The target is a PASTA domain-containing protein from Micrococcales: MSLREKWADQERERQAANEERVRVREAERAKEAYKNSPVGLAETAYQNGDQFFQVEMEVSSLAGSHSSFGSSENRLVQAASTAVTLGQIEALGWHLEHAGYVFVETGSTSTNRVLATGQGVVTKGHVAGIYLFRRAGQKKI

The starting antibody Fv, numbered sequentially along each chain, is: VH: EVQLQQSGPVLVKPGASVKISCKASGYNFTGDYMHWVRQSNGKSLEWIGRIHPDDGEPSYKHNFKDKASLTVDKSSSTAYMELHSLTSEDSAVYYCARQQSGYWGQGTTLTVSS VL: QAVVTQESALTTSPGETVTLTCRSSTGAVAEFYIVNWVQEKPDHLFTGLIAGTFKQAPGVPARFSGSLIGDKAALTITGAQTEDEAIYFCALLFNRTAVFGGGTKLTVL

Backbone model:
């Protein structure tokens, strides 16, 4: 094997080692993100033997979308994602017992009051869903 | 030691019903789901349903809703699956499996033959 | 109805690390499902390996680990042994139902 072939082999080995380190780091990040997600928290609570599990999830936000045609839609992906998340939690062995919705205000902006039309106030915030689950096999209250 | 002991092989004619048992020991029977699964002719596994022994409430895969009935007897720590209106397509090995662990029953061979 | 896809066969050698994957037709597995992994050995010997995407079942050898790789669930065997030659199924759970993949035949030579 020539010196050039030896050095090429060493560089391939070094690059493979670097790629492995990146892959391992990304896997650890994904695992940690899962553990802190609503589904991961539900899994931990179930494995701990908890009889109830409660989680808060954002359902929608009060930020209007701008478009050239005046669309006021917020993206409903969060609502669809919430329903999927509830299905994952139920697959673990939880039954949804109660859902509550609250507005969480994160700020407001006001404009000068126009005497004939009143004051314009823009409130910033989102709707949070608070979901209470009972462990399957438990009687409802 | 956890064990899931299933009832023995069954040979029946088309149109019959059969009840397969799965006796659990070595763990808290009412604390975990029991799943039922079948494997036909060495093919992939088919999930049939699950039941929680504490309340006896079953859930079924859609295509098994009218085929299978899952029950439990808490006093004997035994899960049951009754299969209805059997055809040759129901010939398979049927398994019980505990949700939170790696333990499966040994399987029950069902043969439906004219 | 989700179509669950696994490699049909993989070959590895003792001491090597091998990764089996499980993909769903409905999208990224972690966004929709809870993942279980099951091993079938000869004479219909079934053992659950992973019960909850990352959670190793009690008593399962440490070399078996569950993870996510992109859109797929993964089962990794770190330092494969000859007794790991088996068929491996993933199961994807959602709501109160589940679907199995077709299984991966792992050969250890």
């Amino acid at each position: 094997m020539s010196l050039r072939e030896k050095w090429a082999d060493q560089e391939r080995e070094r690059q493979a080692a670097n790629e492995e380190r990146v892959r391992v780091r990304e896997a650890e990040r994904a695992k940690e993100a899962y553990k802190n997600s609503p589904v991961g928290l539900a899994e931990t609570a179930y494995q701990n033997g908890d009889q109830f599990f409660q989680v808060e999830m954002e359902v929608s936000s009060l930020a209007g979308s701008h478009s050239s045609f005046g669309s006021s839609e917020n993206r409903l992906v969060q609502a669809a994602s919430t329903a999927v998340t509830l299905g994952q939690i139920e697959a673990l062995g939880w039954h949804l017992e109660h859902a509550g919705y609250v507005f969480v205000e994160t700020g407001s902006t006001s404009t000068n009051r126009v005497l004939a039309t009143g004051q314009g106030v823009v409130t910033k915030g989102h709707v949070a869903g608070i979901y209470l689950f009972r462990r399957a096999g438990q009687k409802k209250i | 030691e956890v064990q899931l002991q299933q009832s023995g092989p069954v040979l029946v004619k088309p149109g019959a019903s059969v009840k397969i048992s799965c006796k659990a020991s070595g763990y808290n029977f009412t604390g975990d789901y029991m799943h039922w699964v079948r494997q036909s002719n060495g093919k992939s596994l088919e999930w049939i349903g699950r039941i929680h022994p504490d309340d006896g409430e079953p859930s079924y895969k859609h295509n098994f809703k009218d085929k299978a009935s899952l029950t439990v007897d808490k006093s004997s720590s035994t899960a049951y699956m009754e299969l209805h209106s059997l055809t040759s397509e129901d010939s398979a090995v049927y398994y019980c499996a505990r949700q939170q662990s790696g333990y499966w029953g040994q399987g029950t061979t069902l043969t439906v033959s004219s | 109805q989700a179509v669950v896809t696994q490699e049909s066969a993989l070959t590895t050698s003792p001491g090597e690390t091998v990764t089996l994957t499980c993909r769903s037709s409905t999208g990224a597995v972690a966004e929709f499902y809870i993942v279980n992994w099951v091993q079938e050995k000869p004479d219909h010997l079934f053992t659950g390996l992973i019960a909850g995407t990352f959670k190793q079942a009690p008593g399962v050898p440490a070399r078996f680990s569950g993870s996510l790789i992109g859109d797929k669930a993964a089962l990794t065997i770190t330092g494969a042994q000859t007794e790991d030659e088996a068929i491996y199924f993933c199961a994807l759970l959602f709501n109160r139902t589940a679907v199995f993949g077709g299984g991966t035949k792992l050969t250890v030579l």

Every structure and binding verdict here comes from prediction, not measurement.

Step 1 tests heavy Y33S + heavy Q100M + light V29A + light I34Y. Predicted verdict: a large loss. In the baseline, the best design so far, heavy Tyr33 rests on target Gly93 and Ala136, heavy Gln100 on target Tyr46, and light Ile34 on target Gln88 and Leu92; light Val29 has no consistent partner. The variant cannot be placed reliably, so its contacts are unknown. Removing one ring may leave a gap and adding another may cause crowding, but the effects cannot be separated.

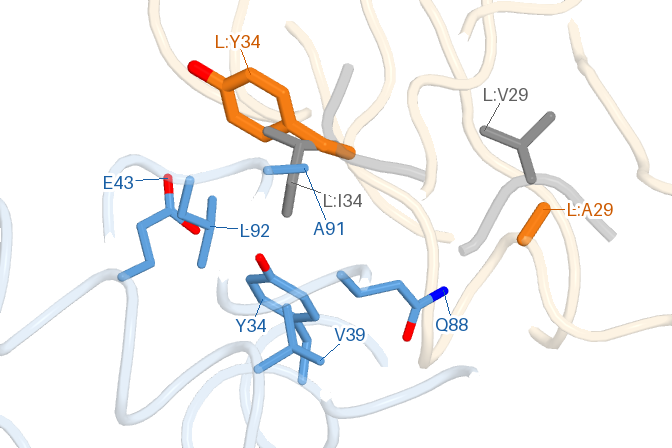
Light I34Y + light V29A, with old side chains gray, new ones orange and target residues blue, including Gln88, Ala91 and Leu92. In every panel, a dashed line is a polar contact in that particular model; the text goes by what most predictions agree on, which may be fewer bonds.

In step 2, light A30H + light I34K, when placed in the baseline, shifts predicted binding very unfavorably. The backbone of light Ala30 normally hydrogen-bonds to target Gln88, which light Ile34 also touches. No trustworthy arrangement emerges for the variant. Burying a lysine charge beside target Leu92 could be costly, as could fitting histidine into an alanine's space.

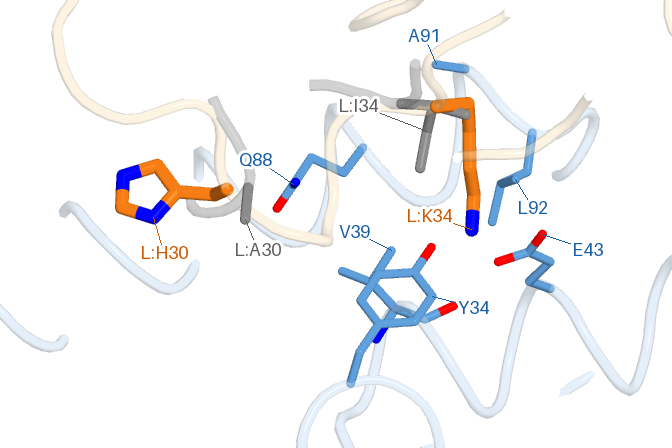
Light I34K + light A30H, laid onto the earlier design's pose, with target Tyr34, Gln88 and Leu92.

Step 3 brings light F54N + light F94Y. Computed outcome: a greatly destabilized complex. Light Phe54 lies against target Lys31 and Tyr34 in the baseline, and light Phe94 against target Val84 and Gly87. Both replacements add polarity where a nonpolar ring meets a helix, but the variant's binding geometry is too uncertain to show whether that is the cause.

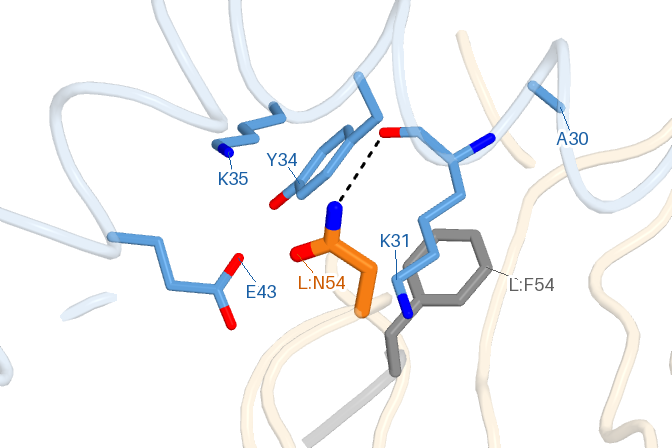
Light F54N near target Lys31, Tyr34 and Lys35.

What is modeled in step 4 is light A30V + light F54M, and it appears to impair binding. Again the model settles on no dependable placement. Valine adds branching where the light backbone bonds to target Gln88, while methionine trades the flat ring against target Lys31 and Tyr34 for a flexible chain. Staying hydrophobic is evidently not enough for this pair.

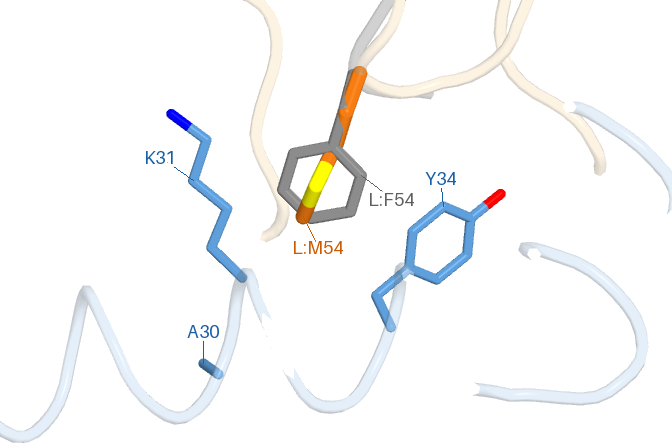
Light F54M with target Ala30, Lys31 and Tyr34.

Step 5 tests heavy E57Q + light N95P. Predicted verdict: neutral, so neither is kept. Heavy 57 gives up only a glancing contact with target His95. Light Asn95 makes backbone hydrogen bonds with target Gly87 and Ala91; proline, which has no backbone NH, instead leans on those residues and target Glu90. Heavy Asp32 gains a hydrogen bond to target Tyr46, but light Arg96 loses its salt bridge to target Glu90 and light Phe94 leaves target Val84. The changes may simply cancel.

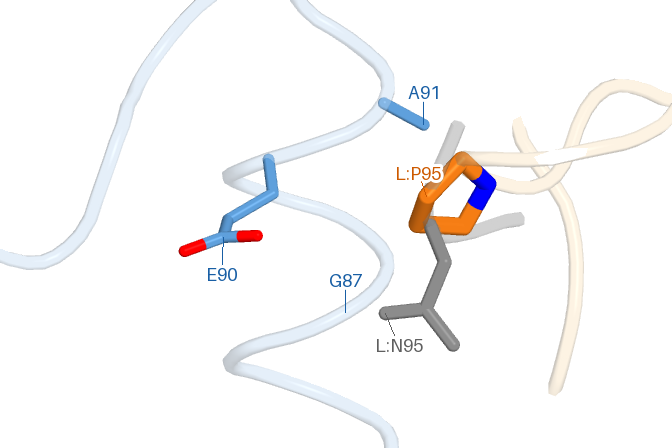
Light N95P with target Gly87, Glu90 and Ala91.

In step 6, light I34M + light N95I moves predicted binding sharply in the unfavorable direction. The replacements alter the residue covering target Gln88 and Leu92 and the one bonded to target Gly87 and Ala91, and no credible complex results. Since light 95 has just tolerated proline, suspicion leans toward losing the compact, branched shape of light Ile34, though isoleucine at light 95 may bring its own problem.

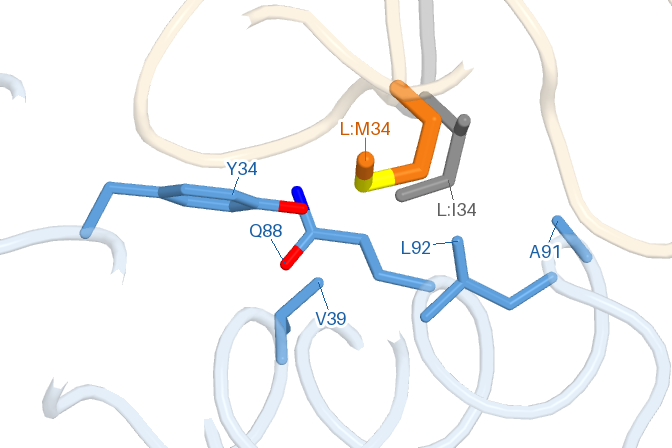
Light I34M among target Tyr34, Val39, Gln88 and Leu92.

Step 7 brings heavy R50M + light I34S. Expected outcome: a much less stable complex. Methionine cannot reproduce the hydrogen bonds from heavy Arg50 to the backbone of target Glu90 and Ala91, and serine offers little surface to target Leu92. Either could matter, and the variant's position is too uncertain to tell. The starting design remains the baseline.

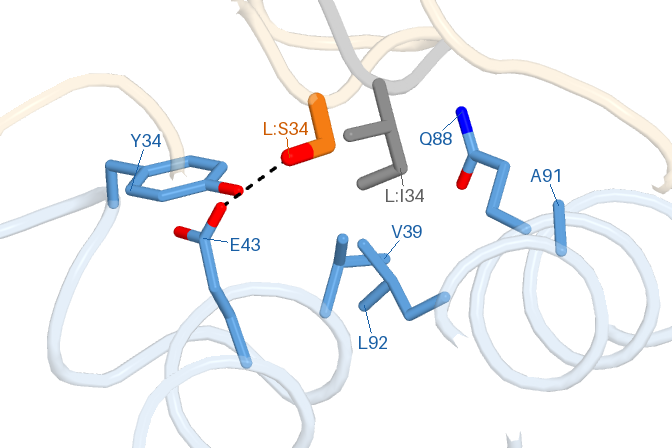
Light I34S with target Gln88, Ala91 and Leu92.

What is modeled in step 8 is light F32R + light T53V, and it appears to enhance binding. Light Thr53 only grazes target Tyr34, whereas valine, with a methyl in place of the hydroxyl, settles against it. Light Arg32 keeps the contact phenylalanine had with target Val84. Heavy Asp32 gains a hydrogen bond to target Tyr46, although light Asn95 loses its backbone bonds. Better nonpolar packing is a plausible reason, but neither replacement is tested alone. Both enter the baseline.

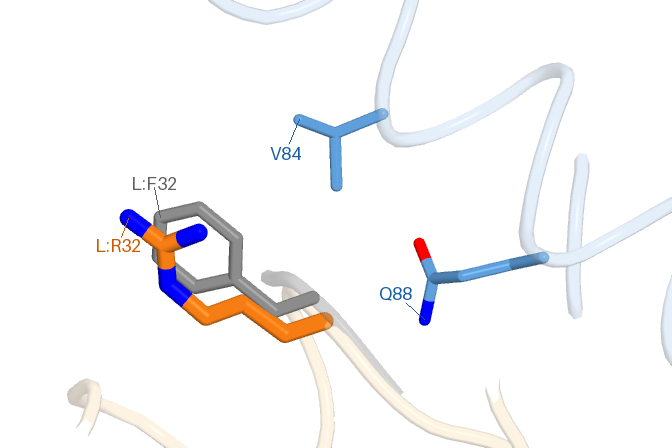
Light F32R beside target Val84 and Gln88.

Step 9 tests heavy Q99N + light N95G. Predicted verdict: a gain, and both carry forward. Heavy Asn99, one methylene shorter than glutamine, retains the hydrogen bond to the backbone of target Leu92 and adds one to target Tyr46. Light 95 touches the target only faintly before and after. Elsewhere, heavy Asp32 forms a salt bridge with target Arg135, heavy Gln100 reaches target Leu92, and light Ile34 reaches target Ala91. The smaller residues may let the surfaces sit closer together.

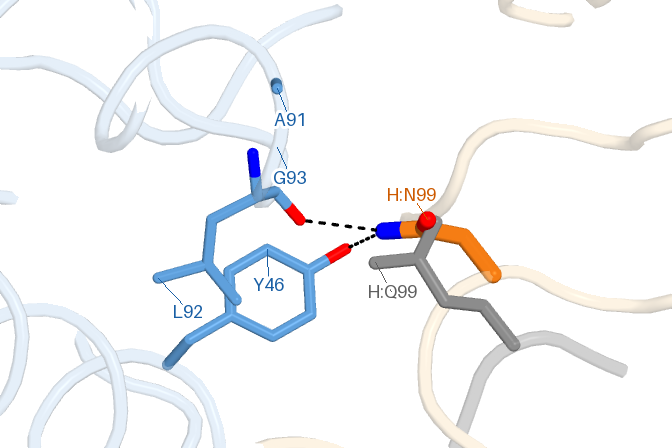
Heavy Q99N with target Tyr46, Ala91, Leu92 and Gly93.

In step 10, heavy R50F + light F94R, when placed in the baseline, shifts modeled binding unfavorably. Phenylalanine cannot donate the hydrogen bond that heavy Arg50 gives the backbone of target Ala91, and it finds no lasting substitute. Light Arg94 gives up the ring's packing against target Val84 and Gly87 and merely brushes target Ala91. A new backbone bond from light Lys55 to target Glu43 apparently does not compensate, and the pair is dropped.

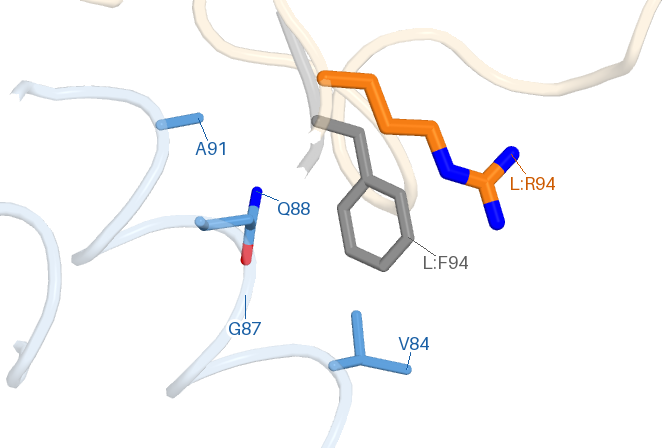
Light F94R with target Val84, Gly87, Gln88 and Ala91.

Step 11 brings heavy G31W + light R32Y + light F94S + light G95Y. Computed outcome: a more stable complex, which becomes the baseline. Heavy Trp31 keeps glycine's backbone hydrogen bond to target Arg135 and adds packing against it; a broad aromatic ring generally suits arginine. Light Tyr32 preserves the contact with target Val84. Light Ser94 largely withdraws from the target, while light Tyr95 now covers target Gly87 and Glu90, so the loop's aromatic contact effectively moves along by one position. The backbone of light Ala51 also bonds to target Gln47. The credit belongs to the set.

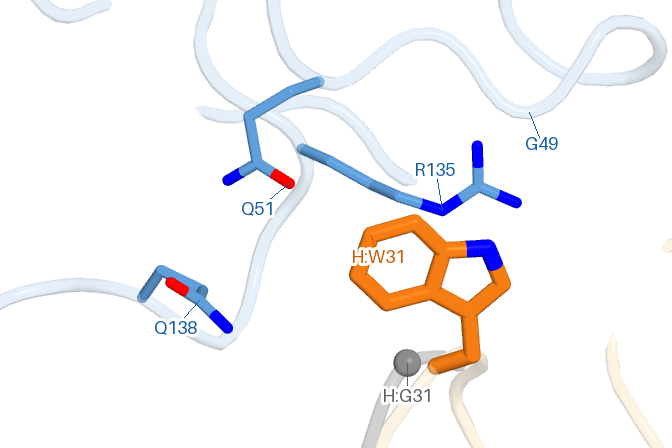
Heavy G31W with target Gly49, Gln51, Arg135 and Gln138.

What is modeled in step 12 is heavy H52L + heavy D54Q + heavy Q100D + light F54D, and it appears to leave binding about the same. Heavy Leu52 still touches target Ala136 but lacks histidine's hydrogen bond to that backbone, while heavy Gln54 stays on target Gly137. Heavy Asp100 lets go of target Tyr46 and Leu92, and the polar links from heavy Trp31 and Asp32 to target Arg135 disappear. Light Asp54 exchanges ring packing for a salt bridge with target Lys35, and heavy Asn99 gains a bond to the backbone of target Ala91. The contacts do not fully explain why the losses cost so little. Nothing is kept.

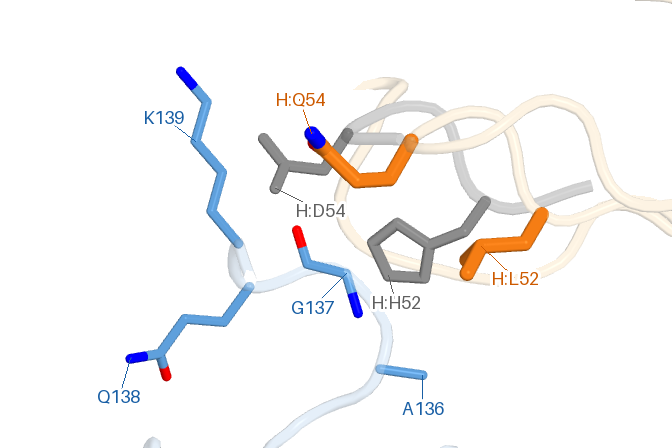
Heavy H52L + heavy D54Q along target Ala136, Gly137, Gln138 and Lys139.

Step 13 tests heavy H52Q + light L93K. Predicted verdict: neutral, leaving the baseline unchanged. Heavy Gln52 rests on target Ala136 without histidine's hydrogen bond. Light Leu93 hardly reaches target Ala91, whereas the longer lysine lies against it and bonds to its backbone. Heavy Arg50 loses its own bond to that backbone, suggesting that one donor simply substitutes for another.

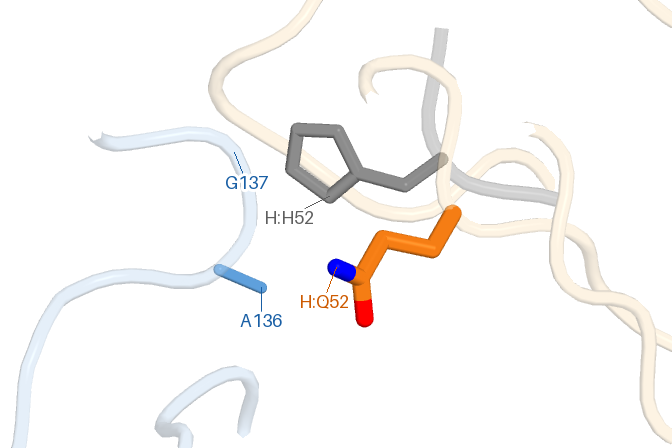
Heavy H52Q beside target Ala136 and Gly137.

In step 14, heavy Y33R + heavy D55R leaves predicted binding roughly where it was and is not retained. Heavy Arg33 keeps tyrosine's contact with target Gly93, loses target Ala136, and bonds to the backbone of target Glu90 and Trp94. Heavy 55 goes from skimming target Gly137 to touching and hydrogen-bonding with target His95. However, heavy Arg50 releases target Ala91 and light Tyr32 leaves target Val84. Those losses, plus the cost of stripping water from arginines, may offset the new bonds.

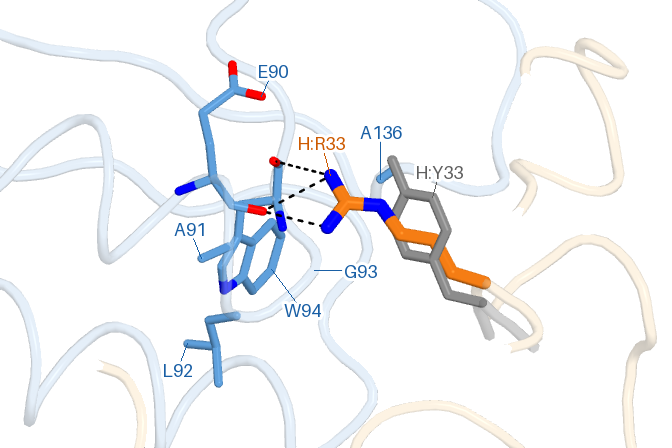
Heavy Y33R with target Glu90, Gly93, Trp94 and Ala136.

Step 15 brings heavy H52K + light V53L + light F54D + light S94V. Expected outcome: a destabilized complex, so the set is discarded. The light chain contacts look favorable: Leu53 adds target Lys31 and Glu43 as partners, Asp54 forms salt bridges with target Lys31 and Lys35, and position 94 remains marginal. Heavy Lys52, though, loses the bond to target Ala136 and puts a positive charge near target Arg134. Leucine and glutamine lose that same bond in neutral steps, which makes repulsion the likelier explanation, although it is not isolated.

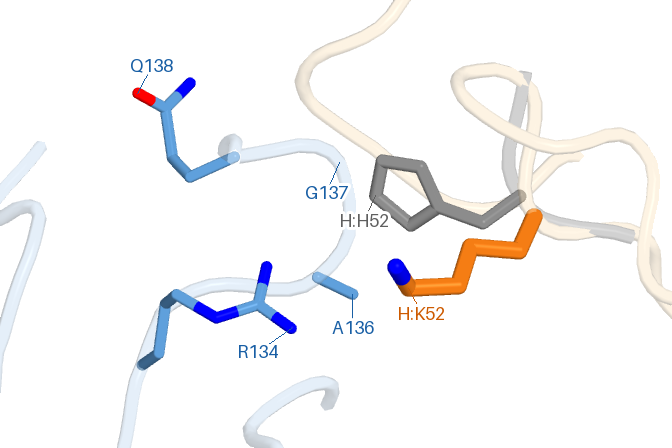
Heavy H52K with target Arg134, Ala136 and Gly137.

What is modeled in step 16 is light G52P + light K55Y, and binding appears essentially unaffected. Proline firms up glycine's faint contact with target Glu43. Tyrosine keeps lysine's contact with target Gln47, spreads onto target Glu43 and Thr44, and hydrogen-bonds to the latter. The contacts give no clear reason why this added surface brings no predicted benefit. The baseline stands.

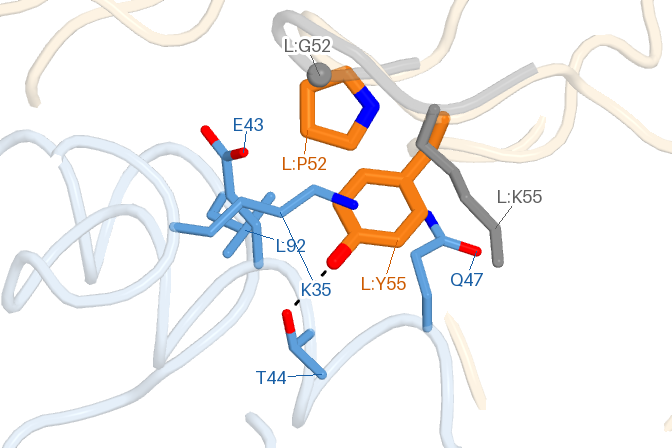
Light K55Y + light G52P with target Glu43, Thr44 and Gln47.

Step 17 tests light E31Q + light L93K. Predicted verdict: neutral, and neither is adopted. Light 31 stays at the fringe of target Val84 and Gln88, with or without its charge. Light Lys93 again bonds to the backbone of target Ala91 while heavy Arg50 lets go. Seeing this exchange alongside a different companion replacement supports the idea that the two donors compete.

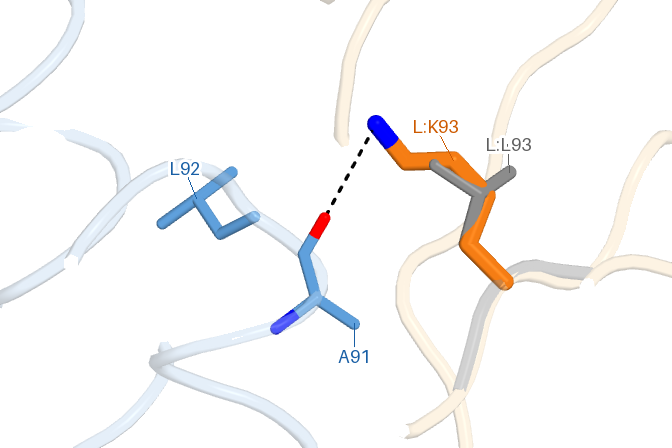
Light L93K beside target Ala91 and Leu92.

The best design is the one from step 11, predicted to bind far better than the start. It carries heavy G31W + heavy Q99N + light F32Y + light T53V + light F94S + light N95Y: VH: EVQLQQSGPVLVKPGASVKISCKASGYNFTWDYMHWVRQSNGKSLEWIGRIHPDDGEPSYKHNFKDKASLTVDKSSSTAYMELHSLTSEDSAVYYCARNQSGYWGQGTTLTVSS VL: QAVVTQESALTTSPGETVTLTCRSSTGAVAEYYIVNWVQEKPDHLFTGLIAGVFKQAPGVPARFSGSLIGDKAALTITGAQTEDEAIYFCALLSYRTAVFGGGTKLTVL

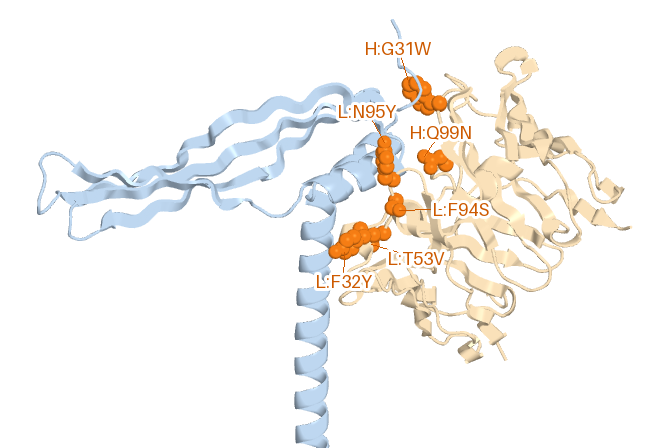
The whole final complex, with the target pale blue, the binder pale orange and side chains that differ from the start as orange spheres.

The predictions favor a binder that combines close packing with well-placed hydrogen bonds along the target helix from Val84 to Leu92. On the light chain, that means branched, nonpolar Ile34 against target Gln88, Ala91 and Leu92, with the backbones of light Ala30 and Tyr33 holding target Gln88. It also means a small light 94 beside an aromatic light 95, and a light 32 large enough to reach target Val84. Nonpolar light Val53 and Phe54 cover target Tyr34.

On the heavy chain, the predictions favor an aromatic 31 and an acidic 32 around target Arg135, and a short amide at 99 linking target Tyr46 with the backbone of target Leu92. Heavy Arg50 and His52 supply hydrogen bonds to the backbone of target Ala91 and Ala136, respectively, while heavy Tyr33 covers target Gly93 and Ala136.

Because the replacements come in groups, these preferences are inferences. The predictions argue most consistently against replacing light Ile34, and more tentatively against a hydrophobic heavy 50 or a positive charge at heavy 52. They show no benefit from offering target Ala91 a second donor, so judge each new contact together with whatever it displaces.